Client: The target is the Heme NO binding protein from Bacillota, possibly just one domain of it: MGDNTYLHKDFHVSMDIALAYIDRRYKKEGVTEYLNRFADSYHKDLINKISQEGLSPFKAYLENIFKAEECSDALSIIESKDTLHVKISKGFYVYTIIGYSQLVLEKVYGTIIQKAGYRFELLNFDNQTGAAEFKVYR
The starting minibinder is: MRIRKFLKRLGLPEADQEFAEKLFERVKEKLKKGEEIELTEEEENIVVKVALRMAKGGGEESEEESEEESEEEREEKNYILKEKVKLFKYYF

In silico complex, binder last:
Amino acid sequence: MGDNTYLHKDFHVSMDIALAYIDRRYKKEGVTEYLNRFADSYHKDLINKISQEGLSPFKAYLENIFKAEECSDALSIIESKDTLHVKISKGFYVYTIIGYSQLVLEKVYGTIIQKAGYRFELLNFDNQTGAAEFKVYR
Amino acid sequence: MRIRKFLKRLGLPEADQEFAEKLFERVKEKLKKGEEIELTEEEENIVVKVALRMAKGGGEESEEESEEESEEEREEKNYILKEKVKLFKYYF
Repeated sequence: MGDNTYLHKDFHVSMDIALAYIDRRYKKEGVTEYLNRFADSYHKDLINKISQEGLSPFKAYLENIFKAEECSDALSIIESKDTLHVKISKGFYVYTIIGYSQLVLEKVYGTIIQKAGYRFELLNFDNQTGAAEFKVYR
Repeated sequence: MRIRKFLKRLGLPEADQEFAEKLFERVKEKLKKGEEIELTEEEENIVVKVALRMAKGGGEESEEESEEESEEEREEKNYILKEKVKLFKYYF
């Protein structure tokens, strides 16, 4: 099995369902704890690859996620040697509906990037649309 | 079905995979419409199993093929069950 299953469309459906359920039972505190554990556990291979190869693996990760969500047109990435500037024109609809789009960005993408030795800086976020702008740099 | 492949990669028991697939397809449509989700206890258990395995970073290829359990595997299952209770105790 050579594919990374968390980049498949079915992963995002499963995550959406999990977050919606955890929000019902444990609210923001539970969702935060879950996302922290998910970020640490599920992305070990990606974190290592970024650490060894630079930011191109993270760019590909984002592109694959947005492609899997059929939202490639919402993603814009400007890449330089040790910097990514990322704009998302609208968030994934389920994350936006349950109100955790910002938390996912910060706790999953932010954690991945920080563990890989880079800085994550959220520049702008729109709670209504899930639109976001962030930078990754060192 | 791609969700069955994903569930198998998580190590969800094969007996649970069909139930989980049908559940997730139904719930996905409700989430898309912003509708409330009501789950039976059996359905909740499946959602929790999947959520915990996603948080661990994947699972075994198949738990049904591991009918023999070591003490270490039994202790891991007990730990997961205790974490389930912690994560979901608040809804009362």

Consultant: Every structure and binding outcome here comes from prediction rather than measurement.

Client: Does changing the binder's lysine 28 to alanine leave it binding better or worse?

Consultant: Better, by prediction, so this becomes the working design. The start has no reliable pose, whereas the mutant docks with Ala28, in helix 2, grazing the target's Val13 and Ile17. A long, charged lysine may fit poorly beside those hydrophobic residues.

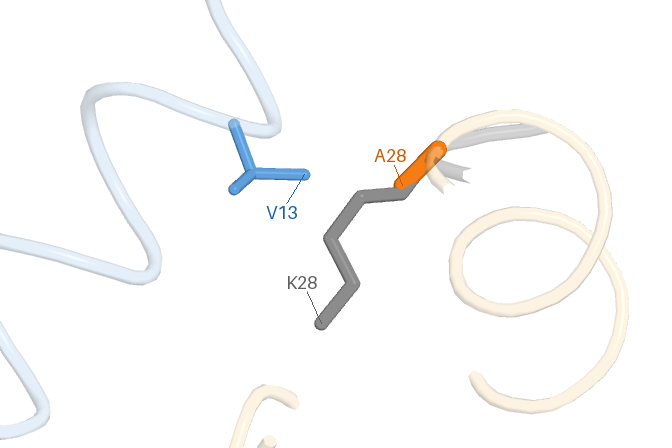
Lysine 28 to alanine beside target Val13, with the old side chain gray, the new one orange and target residues blue. The close-ups each come from a single predicted structure, whose polar contacts are dashed; some don't hold up in repeat predictions, and the text doesn't count them.

Client: If the working design acquires methionine 54 to phenylalanine and glutamate 60 to lysine, which way does binding move?

Consultant: Downward in the prediction, with no credible pose. Met54, in helix 3, packs against the target's Phe11, Ser14 and Met15, while loop residue Glu60 has no lasting contact. A rigid ring may not fit where flexible methionine does, though the substitutions aren't separated.

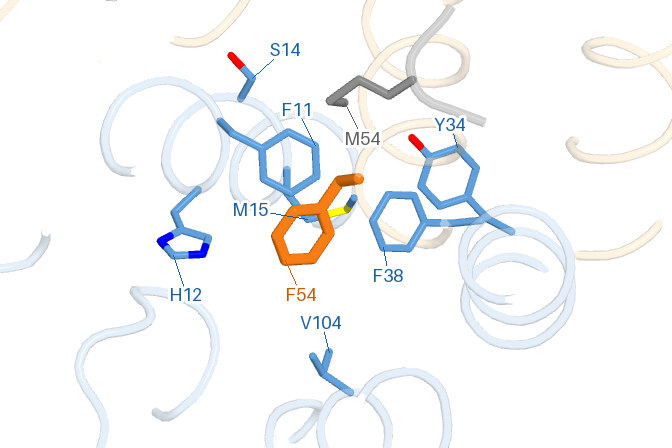
Methionine 54 to phenylalanine, laid onto the earlier pose, near target Phe11, Ser14 and Met15.

Client: What is the net effect of valine 47 to leucine, glycine 57 to valine and leucine 87 to phenylalanine?

Consultant: A predicted loss, and docking becomes uncertain. Val47, in helix 3, rests on the target's Ile17 and Tyr21. In the loops, Gly57 skims target Ser41 and Tyr42, and Leu87 has a backbone hydrogen bond with target Tyr26. Each substitution adds bulk, so any could cause crowding.

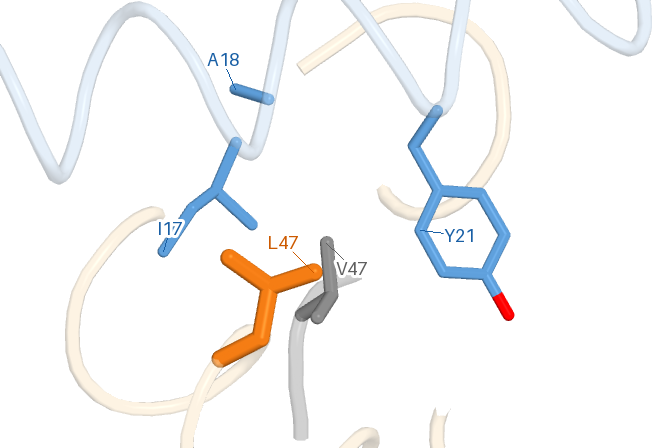
Valine 47 to leucine, with target Ile17, Ala18 and Tyr21.

Client: Weaker or stronger with asparagine 78 to glutamate?

Consultant: Neither; predicted binding is about equal, and the working design stands. Position 78, in helix 4, has no consistent target contact with either side chain. Binder Leu31 newly packs on the target's Asp16, to no evident benefit.

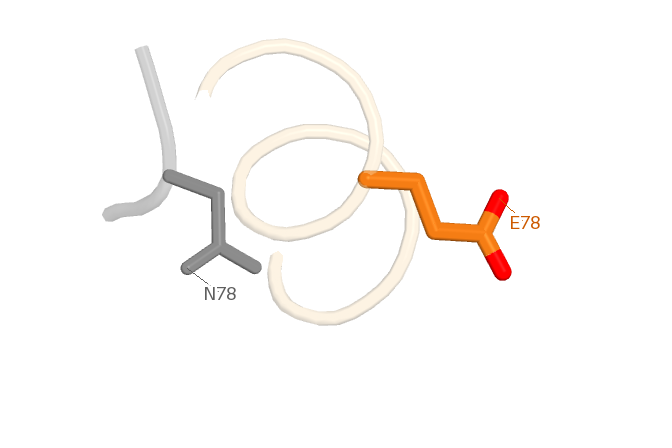
Asparagine 78 to glutamate, with the old binder laid onto the new pose and no target residue close enough to draw.

Client: What do phenylalanine 24 to asparagine and glutamate 69 to phenylalanine do to affinity?

Consultant: They are predicted to lower it, leaving no dependable pose. Phe24, in helix 2, covers the target's Ser14 and Ile17, while loop residue Glu69 has no steady partner. Trading a broad hydrophobic ring for a small polar amide is the likelier cause, but that is an inference.

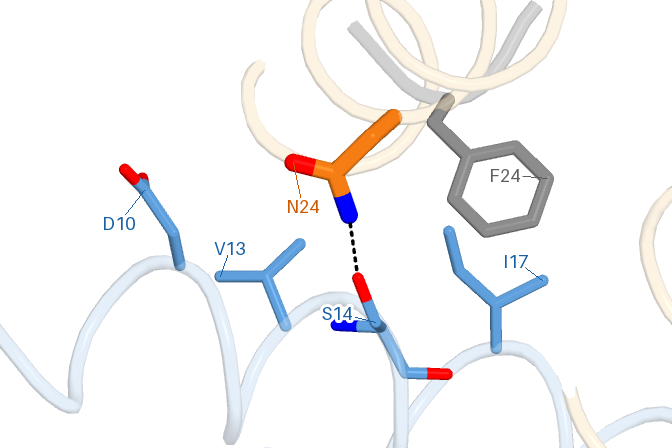
Phenylalanine 24 to asparagine, near target Ser14 and Ile17.

Client: Is binding better or worse with alanine 55 to methionine and glutamate 69 to methionine?

Consultant: Better in the model, and both are kept. Ala55, in helix 3, packs only on the target's Tyr34, with a backbone hydrogen bond to target Ser41. Met55 keeps both and also reaches target Arg37 and Phe38, plausibly filling space that alanine leaves empty. Position 69 still makes no regular contact.

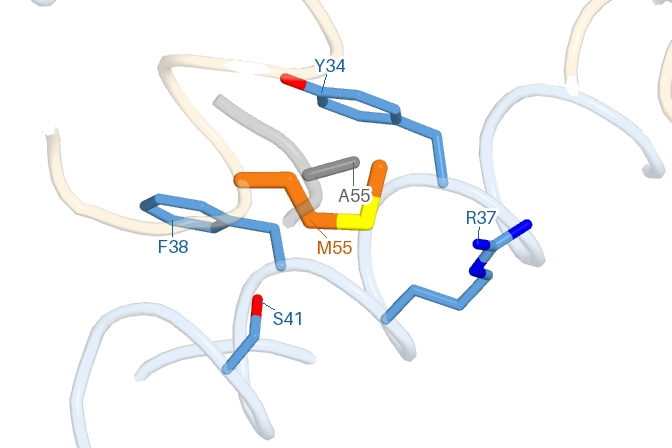
Alanine 55 to methionine among target Tyr34, Arg37, Phe38 and Ser41.

Client: Suppose we add phenylalanine 24 to leucine, glutamate 36 to aspartate and lysine 86 to glutamine. Where does binding go?

Consultant: Far downward, by prediction, with no convincing pose. Loop residues Glu36 and Lys86 only brush the target's Arg24 and Arg37, respectively, whereas Phe24 packs on target Ser14 and Ile17. Hydrophobicity alone may not replace that ring, although Phe24 is never changed by itself in these two mutants.

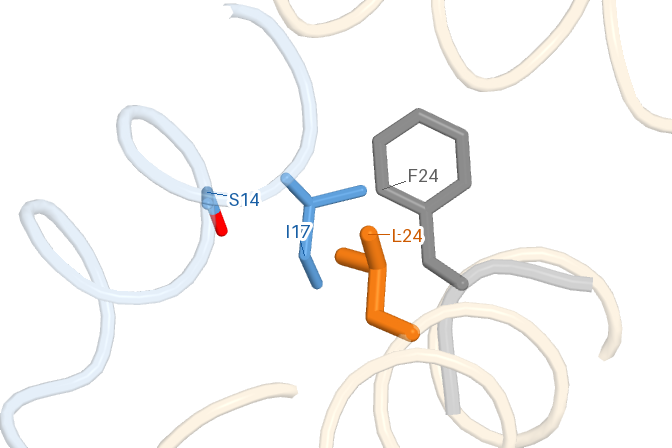
Phenylalanine 24 to leucine beside target Ser14 and Ile17.

Client: What is the net effect of returning methionine 55 to alanine?

Consultant: A net loss in predicted binding. Alanine retains the target's Tyr34 but gives up its Arg37 and Phe38, along with the backbone hydrogen bond to its Ser41. Because Met69 stays in place, this isolates a benefit from Met55, probably its longer reach.

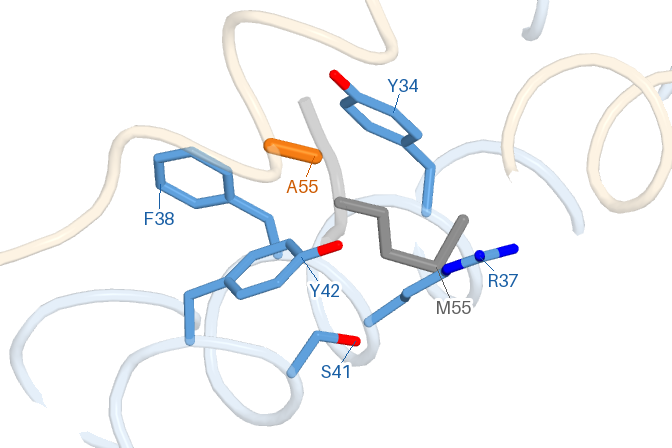
Methionine 55 to alanine, with target Tyr34, Arg37, Phe38 and Ser41.

Client: Weaker or stronger with phenylalanine 6 to leucine and phenylalanine 88 to methionine?

Consultant: Weaker, the model says. In helix 1, Leu6 keeps the target's Asp10 and Phe11 but exchanges its Ser14 for its His8. Loop position 88 loses its packing on target Tyr26. Binder Arg2 gains a backbone hydrogen bond with target Asp10, which apparently cannot offset losing the rings.

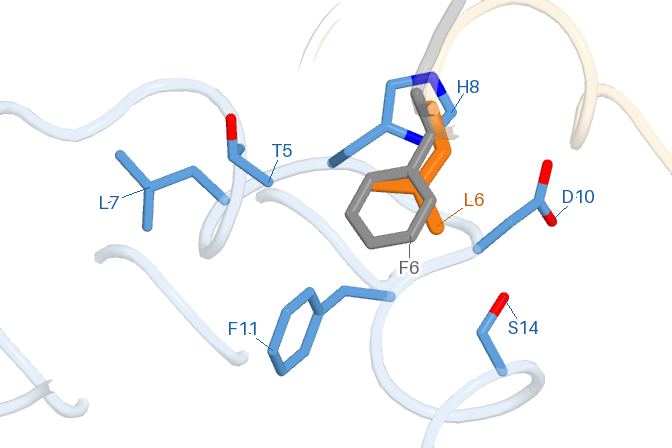
Phenylalanine 6 to leucine, near target His8, Asp10, Phe11 and Ser14.

Client: What do isoleucine 3 to phenylalanine and arginine 9 to leucine do to affinity?

Consultant: They raise predicted affinity, and both join the working design. Ile3, in the opening loop, hardly reaches the target's Asp10 and Ser14, but Phe3 packs on its Asp10 and Val13. In helix 1, Arg9 grazes target Asp3 and Asn4, whereas Leu9 settles against target His8. Both turn glancing contacts into packing, so either could be responsible.

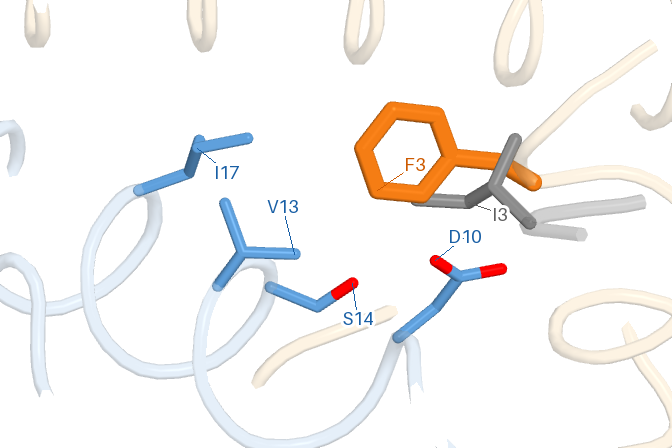
Isoleucine 3 to phenylalanine, with target Asp10, Val13 and Ser14.

Client: Does methionine 1 to leucine leave binding better or worse?

Consultant: Far worse, as predicted. Neither side chain at this terminus holds a target contact, yet binder Phe3 loses the target's Val13 and binder Phe88 loses its Ile22. The effect looks indirect, and the contacts don't explain its size.

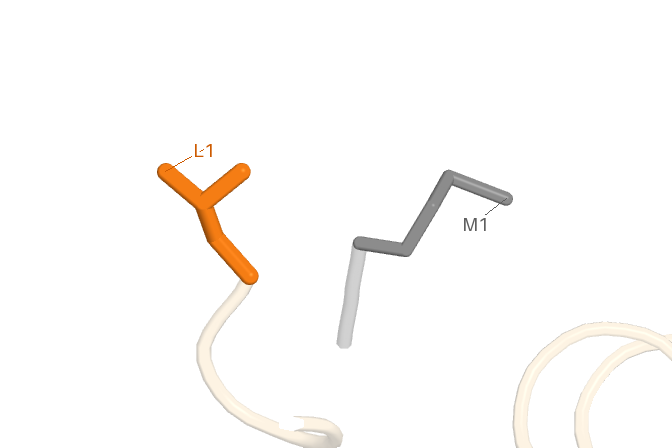
Methionine 1 to leucine, with the old binder laid onto the new pose and no target residue within drawing range.

Client: If the working design takes arginine 2 to asparagine, which direction does binding move?

Consultant: Downward, the prediction suggests. Arg2, in the opening loop, forms a salt bridge with the target's Asp10. Neutral asparagine manages only a backbone hydrogen bond with it, so the lost charge pairing probably matters. Binder Met1 picks up target Val13, while binder Leu31 lets go of target Asp16.

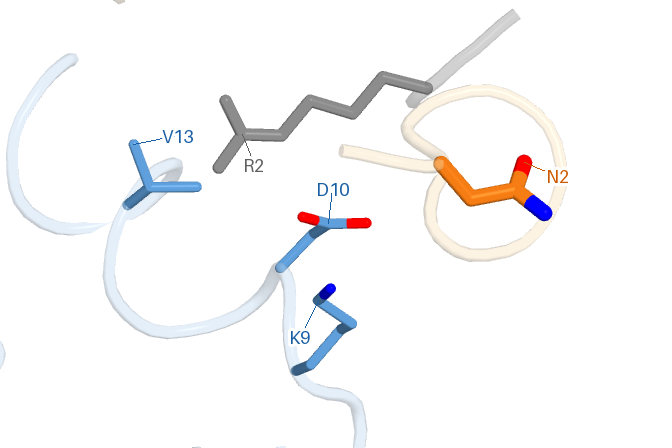
Arginine 2 to asparagine, near target Lys9, Asp10 and Val13.

Client: What is the net effect of isoleucine 80 to lysine?

Consultant: A predicted gain, and it is carried forward. Position 80, in helix 4, has no stable target contact before or after, and binder Leu31 actually loses the target's Asp16. The contacts leave this improvement unexplained.

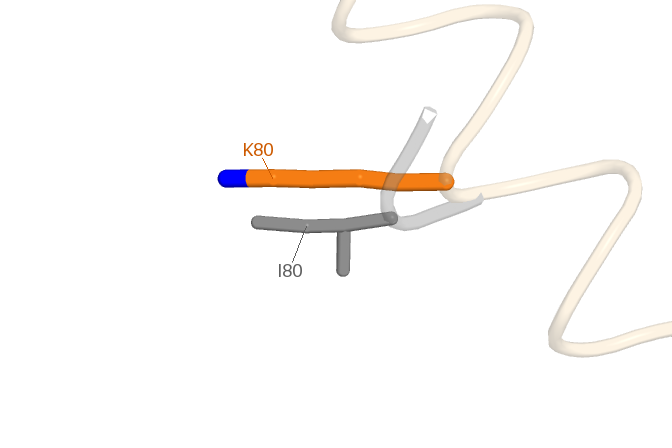
Isoleucine 80 to lysine, with the old binder laid onto the new pose and no target residue near enough to show.

Client: Weaker or stronger with phenylalanine 3 to tryptophan, phenylalanine 6 to glutamine and glutamate 38 to threonine?

Consultant: Much weaker in the model, and the pose shifts. Trp3 hydrogen-bonds to the target's Asp10 and packs there, but trades its Val13 for its Ser14. Phe6 spans target Thr5, His8, Asp10, Phe11 and Ser14, of which Gln6 keeps only Phe11. Loop position 38 loses a faint contact with target Arg24.

Elsewhere, binder Leu9, Leu31 and Ile37 lose contacts while Met54 and Lys86 gain some. Removing the broad ring at position 6 is a plausible cause, though it isn't isolated.

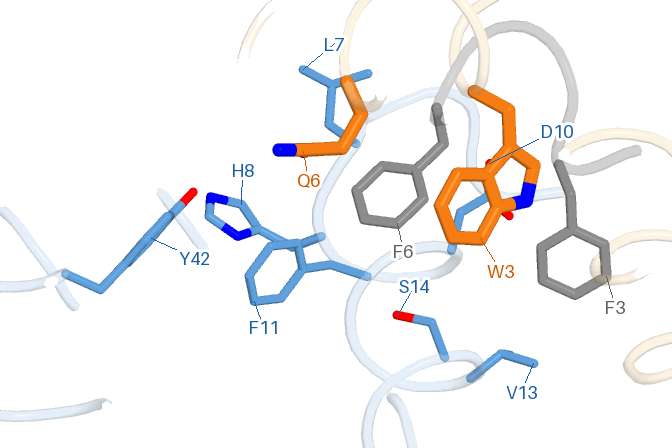
Phenylalanine 6 to glutamine and phenylalanine 3 to tryptophan, around target His8, Asp10, Phe11, Val13 and Ser14.

Client: With Lys80 now present, what does arginine 2 to asparagine do to affinity?

Consultant: It lowers predicted affinity sharply. The salt bridge with the target's Asp10 again gives way to a backbone hydrogen bond, and binder Leu9 slips off target Thr5. A loss in both backgrounds strengthens the case for positive charge here.

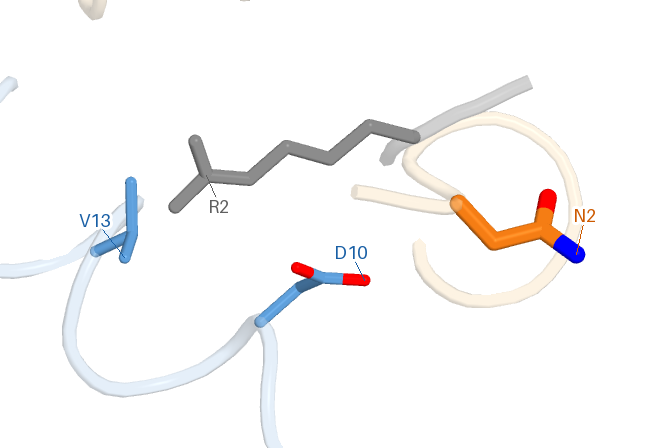
Arginine 2 to asparagine beside target Asp10 and Val13.

Client: Is binding better or worse with glutamate 44 to tryptophan?

Consultant: Far worse by prediction, with no trustworthy pose. Glu44, in helix 3, packs on the target's Tyr21 and forms a salt bridge with its Arg25. Tryptophan cannot supply that negative charge, and its bulk may also obstruct docking.

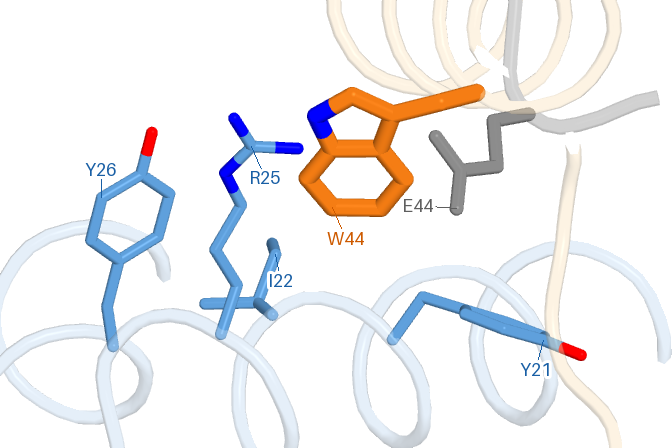
Glutamate 44 to tryptophan, near target Tyr21 and Arg25.

Client: Imagine arginine 2 to asparagine, phenylalanine 3 to isoleucine and leucine 9 to arginine together. Which way does binding go?

Consultant: Steeply downward in the prediction. Asn2 again forfeits the salt bridge, Ile3 keeps the target's Asp10 but not its Val13, and position 9 moves from target Thr5 to Asn4 and Tyr6. Binder Phe6 and Lys89 also lose contacts, while Met1 gains one. Asn2 alone already gives a large drop, so this says little about the two reversions.

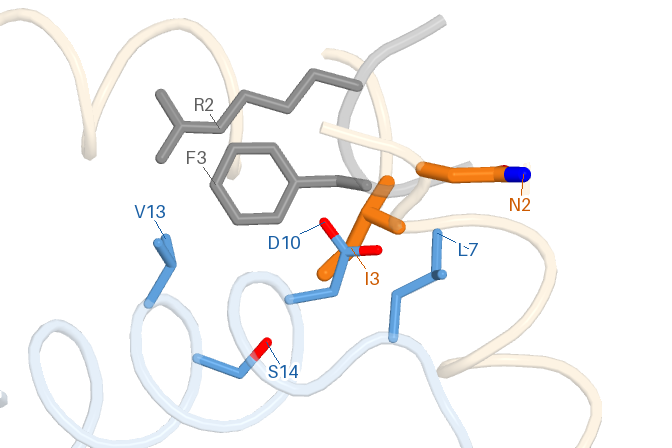
Phenylalanine 3 to isoleucine and arginine 2 to asparagine, with target Asp10, Val13 and Ser14.

Client: What is the net effect of valine 27 to leucine, lysine 82 to phenylalanine and tyrosine 91 to histidine?

Consultant: A net gain in predicted binding, and all three are kept. Leu27, in helix 2, packs on the target's Ile17 as valine does. Phe82, in helix 4, just reaches target Tyr21, where lysine has no firm contact. Loop position 91 loses its hydrogen bond and packing with target Arg37.

Binder Leu9, Leu31 and Ile37 gain packing on target His8, Asp16 and Ala20, respectively, while binder Phe88, Lys89 and Phe92 lose contacts. Closer seating of the earlier segments may outweigh the tail's losses, but no single substitution can be credited.

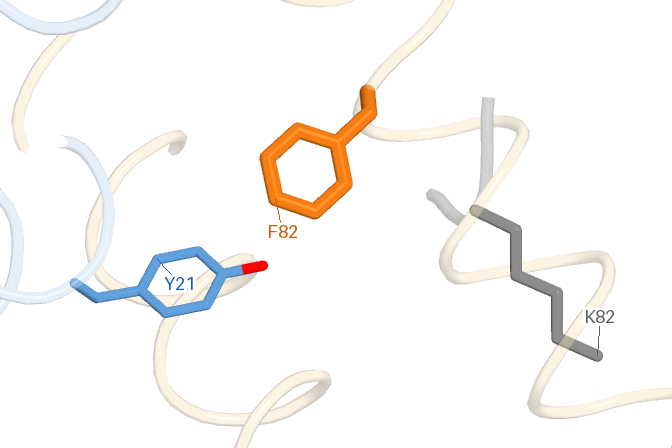
Lysine 82 to phenylalanine near target Tyr21, with the old binder laid onto the new pose.

Client: Weaker or stronger with arginine 2 to glutamine and isoleucine 37 to arginine?

Consultant: Predicted to be much weaker, with a shifted pose. Gln2 only grazes the target's Asp10, losing the salt bridge. Loop residue Ile37 packs on target Ala20 and Tyr21 and has a backbone hydrogen bond with target Arg24. Arg37 in the binder keeps none of this, perhaps repelled by that arginine.

Binder Phe3, Leu9 and Leu31 also shed contacts, while Lys86 and Lys89 move onto target Tyr26. Either substitution could drive the decline.

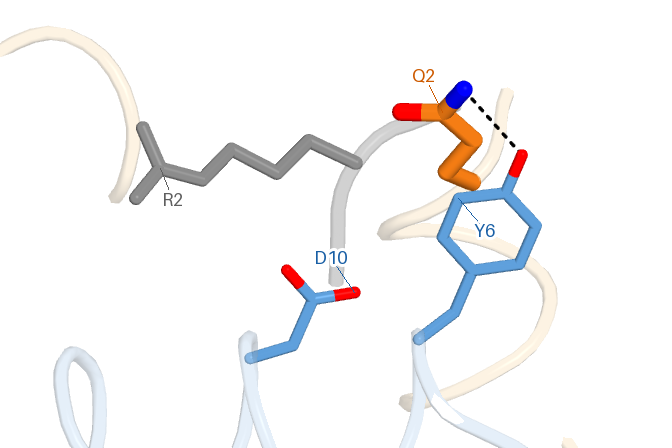
Arginine 2 to glutamine near target Tyr6 and Asp10, with the old binder laid onto the new pose.

Client: Which design comes out best overall?

Consultant: The working design carrying Phe3, Leu9, Leu27, Ala28, Met55, Met69, Lys80, Phe82 and His91. It has a confidently modelled interface and is predicted to bind far better than the start: MRFRKFLKLLGLPEADQEFAEKLFERLAEKLKKGEEIELTEEEENIVVKVALRMMKGGGEESEEESEEMSEEEREEKNYKLFEKVKLFKYHF

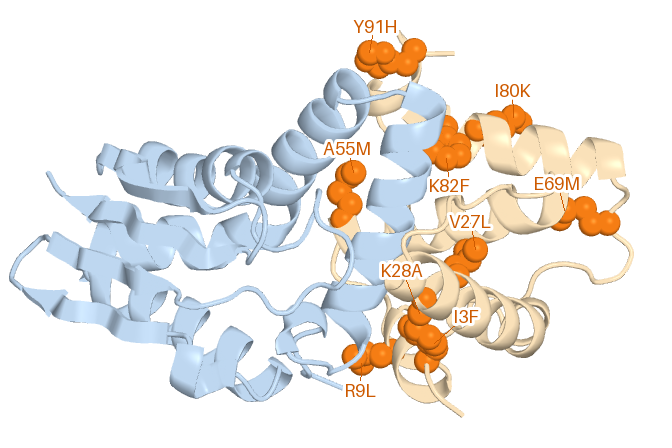
The whole final complex, with the target pale blue, the binder pale orange and side chains that differ from the start as orange spheres.

Client: What does this target want from a binder?

Consultant: The predictions favor hydrophobic packing along its helices, supported by complementary charges. Binder Phe3, Phe6, Leu9 and Leu10 cover the target's stretch from Asp3 to Ser14. Binder Phe24, Leu27 and Leu31 gather around target Ile17, with small alanine preferred to lysine at position 28. Binder Ile37, Leu39, Val47 and Val48 pack on target Tyr21. Flexible methionines suit binder positions 54 and 55, the first against target Phe11 and Met15, the second against target Tyr34, Arg37 and Phe38.

For charge, they favor binder Arg2 opposite target Asp10 and binder Glu44 opposite target Arg25. In the final model, binder Glu36 and Glu38 also pair with target Arg24.

The clearest things to avoid are neutralizing Arg2, putting tryptophan at 44, shortening Met55 and, for unclear reasons, changing Met1 to leucine. On weaker evidence from combined substitutions, the predictions also disfavor removing the rings at 6 and 24, adding bulk at 47 or 54, and placing a positive charge at 37.